Q: The target is a YhcH/YjgK/YiaL family protein from unclassified Elusimicrobiota: MIAGKLKNYGKYACLGGARFRKAFEFLRKCSGKHTGKRGGPGLKDGIYEIRGRDVYAIASSYKTASRGEKKFESHRKYADIQFLVSGREVIEWSPAAELKLFSPYNPQKDAAFYKKPAQTSLLNMSPGIFAVFFPGDGHMPGCAAGRPSSVKKIVVKIKI

The starting design is a 75-residue minibinder: DALFDKYLKAFRKAKKAGDKKAMWKLLRAFMAAENSEFSGSGSGSGSSSSDAQFNEQYFHYAFDVYQKFKRLADQ

How does it sit?

A: The structures and binding outcomes here are all computer predictions, with nothing measured. The binder's third helix lies across the target's strands, its F59 against target I58 and V155, and its F63 among target I47, E49, G52, R53 and Y56. Binder E56 enters a polar pocket around target Q82, while binder Y58, H60 and Y61 meet the target's Q108 to D110 loop. From the second helix, K20 and W24 cover target D45 to Y48.

Q: The first trial makes F38L, A52V, E56Q and Y61K. What happens?

A: Predicted binding is essentially unchanged, so the start remains the working design. The binder adopts a different pose: Q56 leaves the pocket to hydrogen-bond with target Y56, and positions 52 and 61 lose their backbone hydrogen bonds to target K63 and Q108. With everything repositioned, little can be said about any one change.

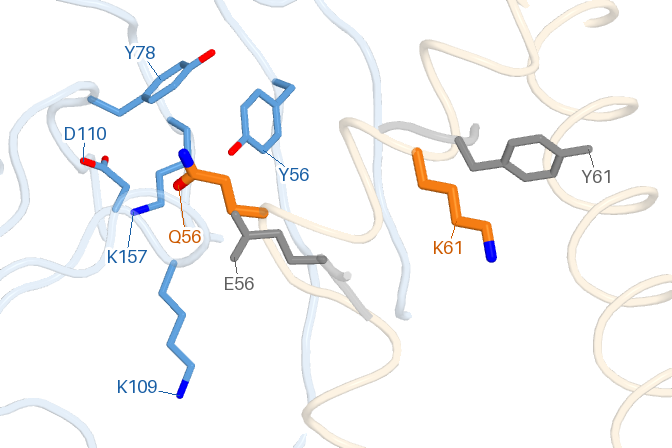
E56Q and Y61K near target Y56, Y78 and K109, with the old binder laid onto the new pose, old side chains gray, new ones orange and target residues blue. In every panel, a dashed line is a polar contact in that particular model; the description keeps to bonds found in a majority of the models.

Q: What about E56S with Y61F?

A: Computed binding goes down, and the pair is dropped. F61 keeps the tyrosine's contacts with target Q108. S56, however, gives up the glutamate's hydrogen bonds to target H75, Q82 and H139 and its salt bridge to K157, so serine is probably too short for the pocket.

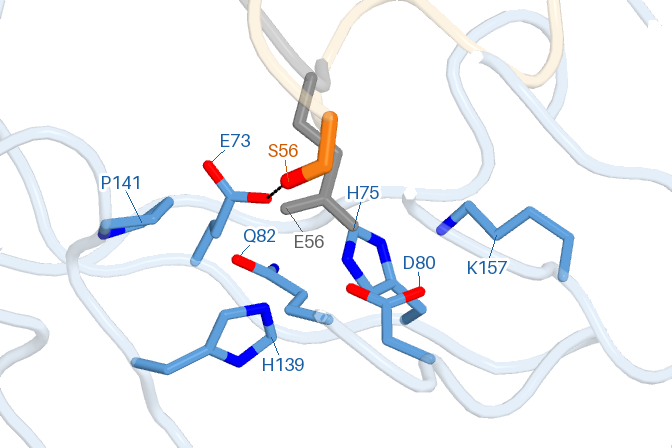
E56S with target H75, Q82, H139 and K157.

Q: And Y61A with A62V?

A: This ranks far worse and is discarded. Alanine removes the ring that lay on target Q108, and valine puts a branched side chain, less suited to a helix, near target I47. Either could matter, but the model finds no reliable pose to inspect.

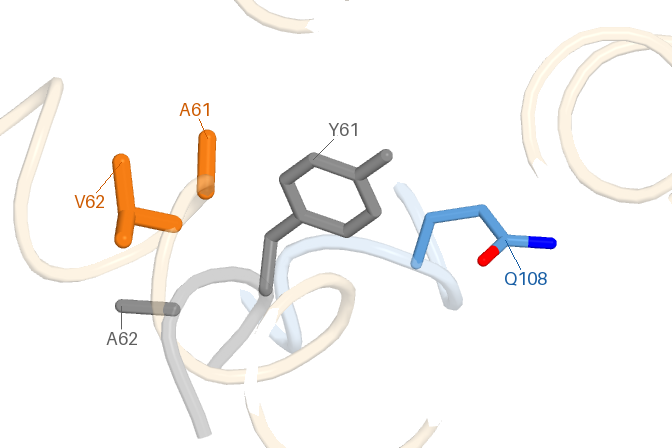
Y61A and A62V with target Q108.

Q: How do F38I and A62Q fare?

A: Predicted binding is greatly reduced, so neither stays. Both binder positions had only glancing contacts and gain nothing firm. Elsewhere, binder W24 comes off target I58, and K20 and Y61 lose their packing. The larger Q62 may crowd the interface, though that is uncertain.

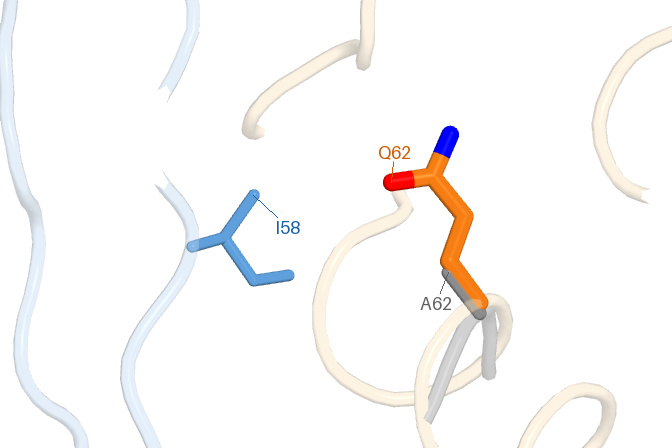
A62Q beside target I58.

Q: What do K20I and Q57S do?

A: Predicted binding is improved, and this becomes the working design. I20 loses the lysine's hydrogen bond to the backbone of target I47 but still rests on target Y48, while S57 stays against target F113. A compact hydrophobic side chain may suit Y48 better than a flexible charged one, but the credit belongs to the pair.

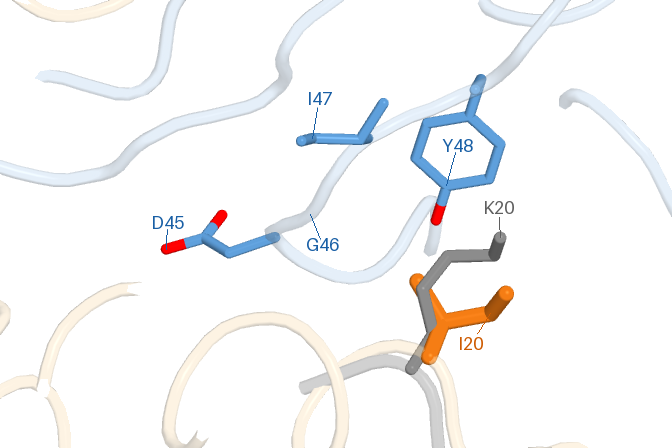
K20I with target D45 to Y48.

Q: Next come A52N, S57D, Y61T and Y66H. What is the result?

A: Computed binding goes down sharply, and the set is rejected. The changes remove the binder's tyrosines from target Q108 and I47 and put a charge where serine met target F113. No trustworthy pose emerges, so the cause stays open.

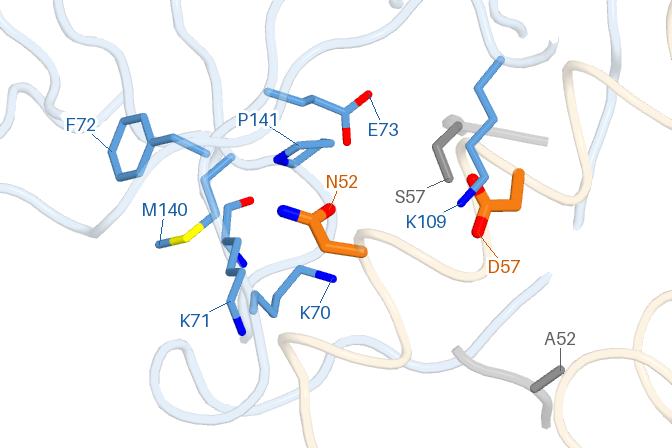
S57D and A52N, laid onto the earlier design's pose, near target E73, K109 and P141.

Q: And K21Y with F63T?

A: The variant ranks far worse and is not kept. Binder K21 only brushed target D45, whereas F63 filled the patch between target I47, E49, G52, R53 and Y56. Threonine is too small to cover that surface, making it the likelier cause, though there is no dependable pose to confirm it.

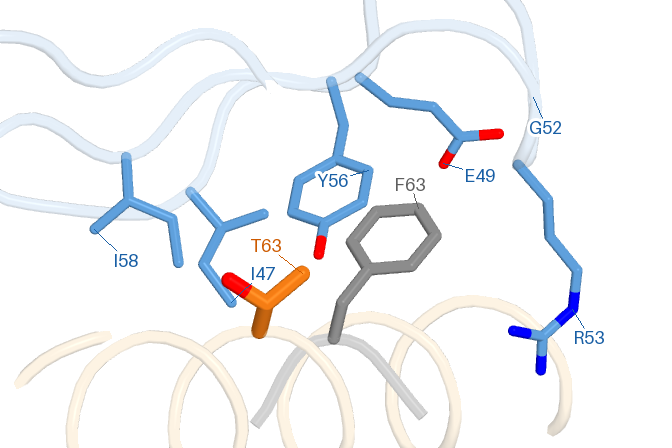
F63T, laid onto the earlier design's pose, among target I47, E49, R53 and Y56.

Q: What happens with D51N, A52D, F54Y and E56Q?

A: Predicted binding is about the same, and the working design stands. Binder position 52 loses its backbone bond to target K63, and Y54 keeps most of the phenylalanine's packing. Q56 loses the salt bridge to target K157 but hydrogen-bonds to target E73, D80, Q82 and H139. Since E73 and D80 previously faced a like charge, relieved repulsion may offset the losses.

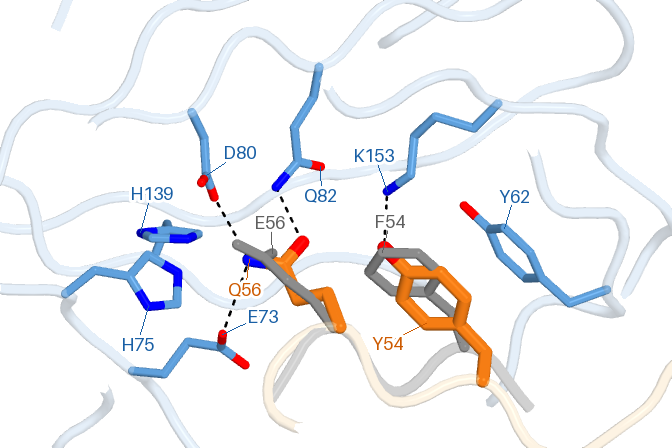
E56Q and F54Y with target Y62, E73, D80, Q82 and H139.

Q: What about D5Q, K21Q, M31I and S50M?

A: Computed binding goes up, and all four enter the working design. Their own contacts don't explain it: Q21 grazes target K44 and D45, and the others make no lasting contact. Elsewhere, binder E56 gains packing on target P141 and a salt bridge to K153, while binder E37, Q53 and F54 lose contacts. The benefit may be indirect.

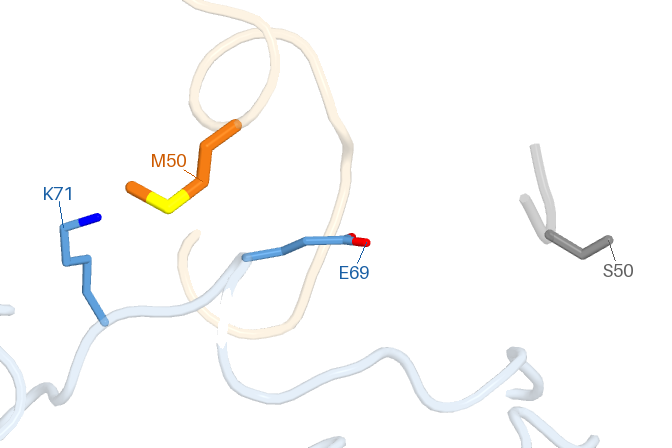
S50M near target E69 and K71, with the old binder laid onto the new pose.

Q: How do Q53D and Q67L fare?

A: They rank worse and are left out. D53 hardly reaches target K63. L67 still lies against target R53 but cannot make the glutamine's hydrogen bond to target E49, which plausibly accounts for the decline.

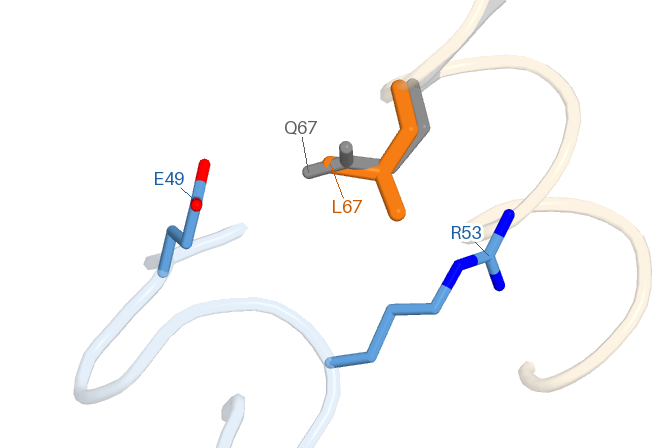
Q67L with target E49 and R53.

Q: And W24F with F59S?

A: Predicted binding is reduced by a wide margin, so the working design stays. F24 covers the same target residues as the tryptophan, plus S60. S59 loses the ring's packing on target I58 and V155. Uncovering those hydrophobic side chains is the likelier cost, and new contacts from binder L27 and N55 do not make up for the drop.

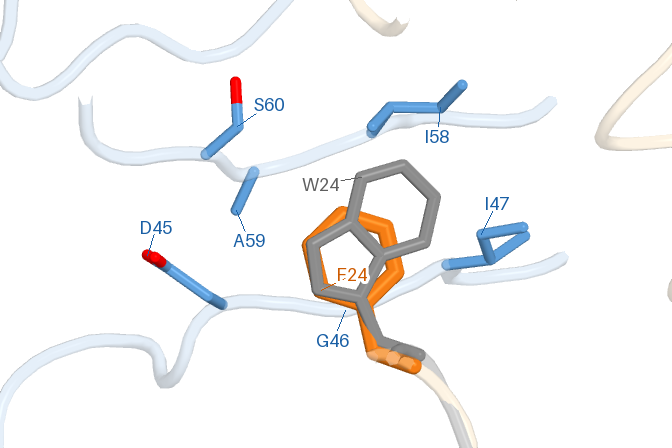
W24F with target D45 to I47 and I58 to S60.

Q: What do E56N and Y66L do?

A: Computed binding goes down steeply, and both are dropped. N56 still touches target P141 but loses the hydrogen bond to Q82 and the salt bridge to K153. L66 keeps target I47 but loses both packing and a hydrogen bond with E49. Each shorter side chain gives up polar partners, so both may contribute.

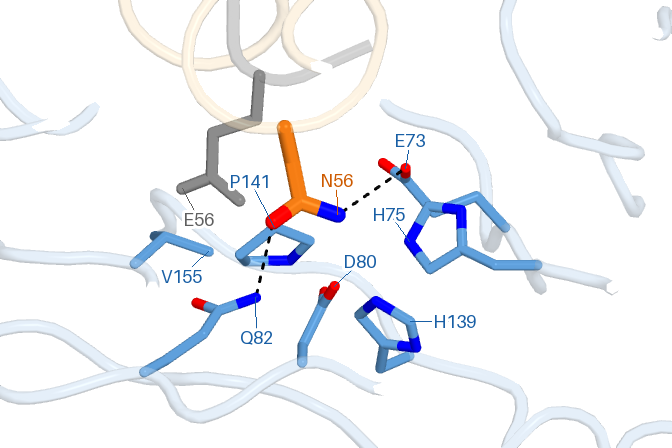
E56N with target E73, Q82, H139 and P141.

Q: What follows from M50I, Y61V, D64Q and Y66F?

A: The design ranks worse and is set aside. I50, like the methionine, makes no stable contact. V61 loses its hold on target Q108, Q64 loses the salt bridge to target R53, and F66 lacks the hydroxyl that bonded to target E49. The pose also shifts, so no single loss can be blamed.

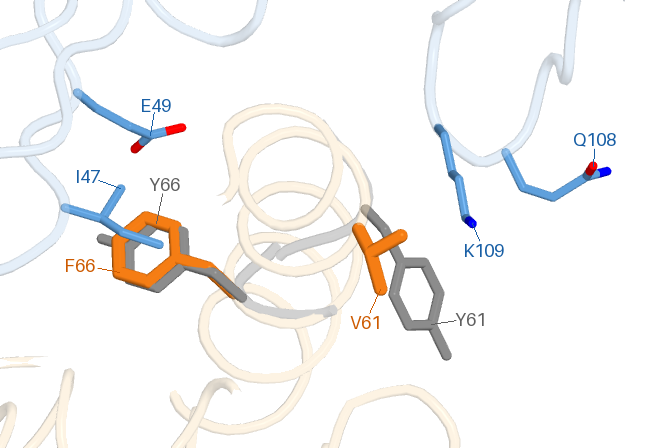
Y66F and Y61V with target I47, E49, Q108 and K109.

Q: And F59S with Q67L?

A: Predicted binding is reduced, and neither is carried forward. S59 again loses the packing on target I58 and V155, and L67 the hydrogen bond to target E49. Binder Y58 gains a hydrogen bond to target K109, which may soften the fall.

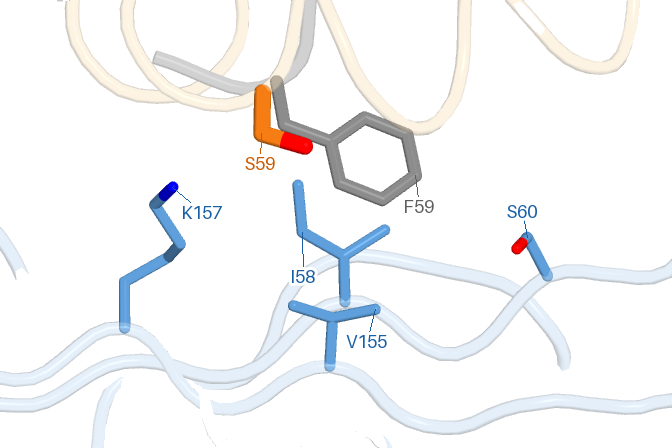
F59S with target I58, S60, V155 and K157.

Q: What about W24F with N55D?

A: Predicted binding is roughly unchanged, leaving the working design as it is. F24 preserves the tryptophan's packing, and binder position 55 has no lasting contact either way. This suggests that F59S drove the large drop when it was paired with W24F.

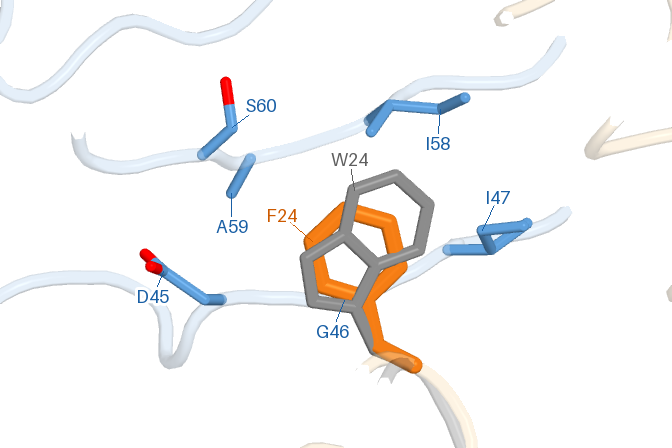
W24F with target G46, I47, I58 and S60.

Q: How do S57D and Y58F fare?

A: Computed binding goes down, so they are not adopted. D57 gains a salt bridge to target K109, but F58 loses the tyrosine's packing on that lysine. An exposed salt bridge often adds little, because both charges are already well hydrated, and this one may not repay the lost packing.

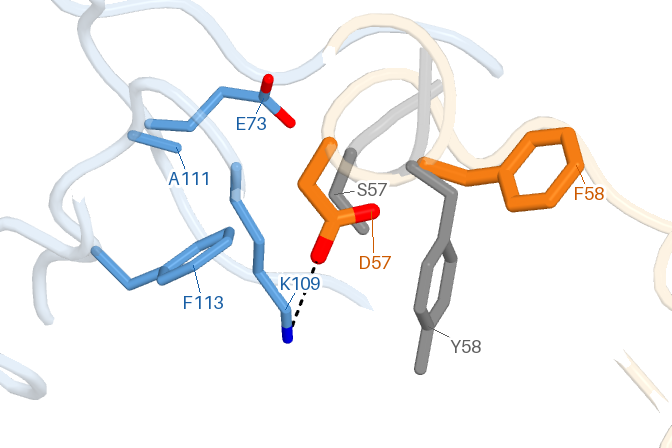
S57D and Y58F with target K109 and F113.

Q: And Q21E with W24F?

A: This ranks about level with the working design, which is retained. E21 settles against target K44 without a salt bridge, and F24 again covers the tryptophan's patch. Either ring seems adequate there.

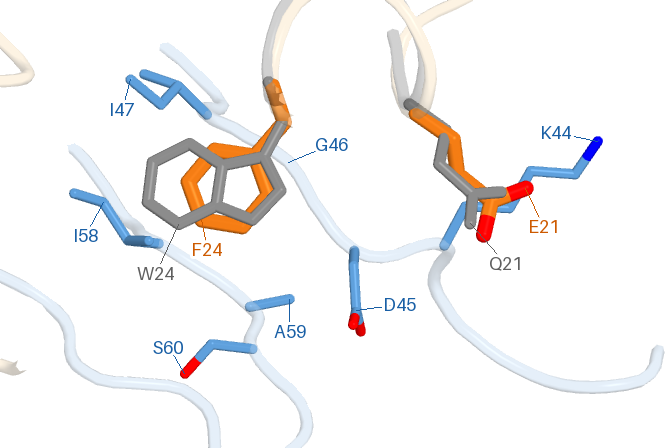
W24F and Q21E with target K44 to I47 and I58.

Q: What happens with F63N and Q67R?

A: Predicted binding is heavily reduced, and the pair is discarded. Asparagine removes the ring from the patch around target I47 and Y56, and arginine brings a positive charge near target R53. The pose is too uncertain to read, but the outcome echoes the trial containing F63T.

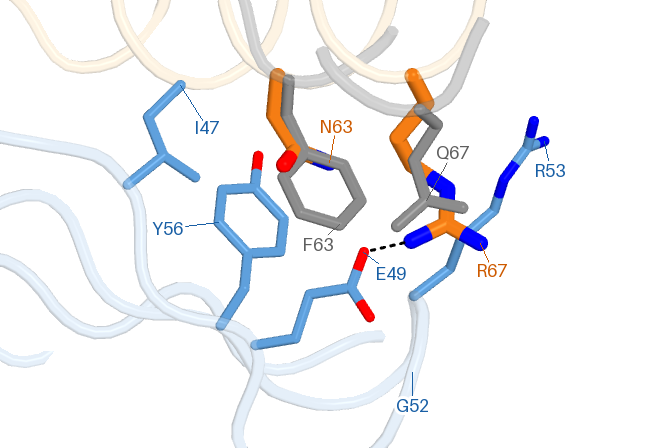
F63N and Q67R with target I47, E49, R53 and Y56.

Q: Which design is best overall?

A: The one carrying D5Q, K20I, K21Q, M31I, S50M and Q57S. It ranks far better than the start, with a confidently predicted interface.

Its sequence is: DALFQKYLKAFRKAKKAGDIQAMWKLLRAFIAAENSEFSGSGSGSGSSSMDAQFNESYFHYAFDVYQKFKRLADQ

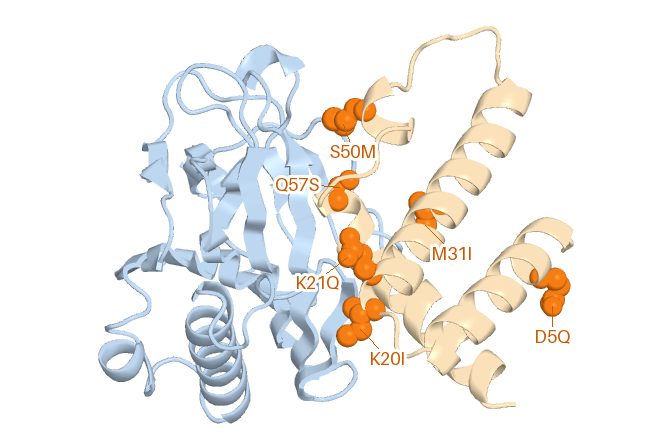
The final complex, with the target pale blue, the binder pale orange and side chains that differ from the start as orange spheres.

Q: What does this target want from a binder?

A: The predictions favor aromatic cover for the target's strands: binder F59 on I58 and V155, binder F63 between I47 and Y56, and tryptophan or phenylalanine at binder position 24. Alongside these, the binder's I20 and S57 are favored as a pair. Binder position 56 seems to need a long polar side chain, with glutamate or glutamine faring better than serine or asparagine.

Around that core, the predictions favor keeping binder Y66, Q67 and K70 as partners for target E49, binder D64 for target R53, and binder Y58, H60 and Y61 on the target's Q108 to D110 loop. They argue against small polar residues at binder positions 59 and 63, larger ones at 62, and giving up hydrogen bonds to target E49. Since every trial combines changes, each of these preferences is an inference.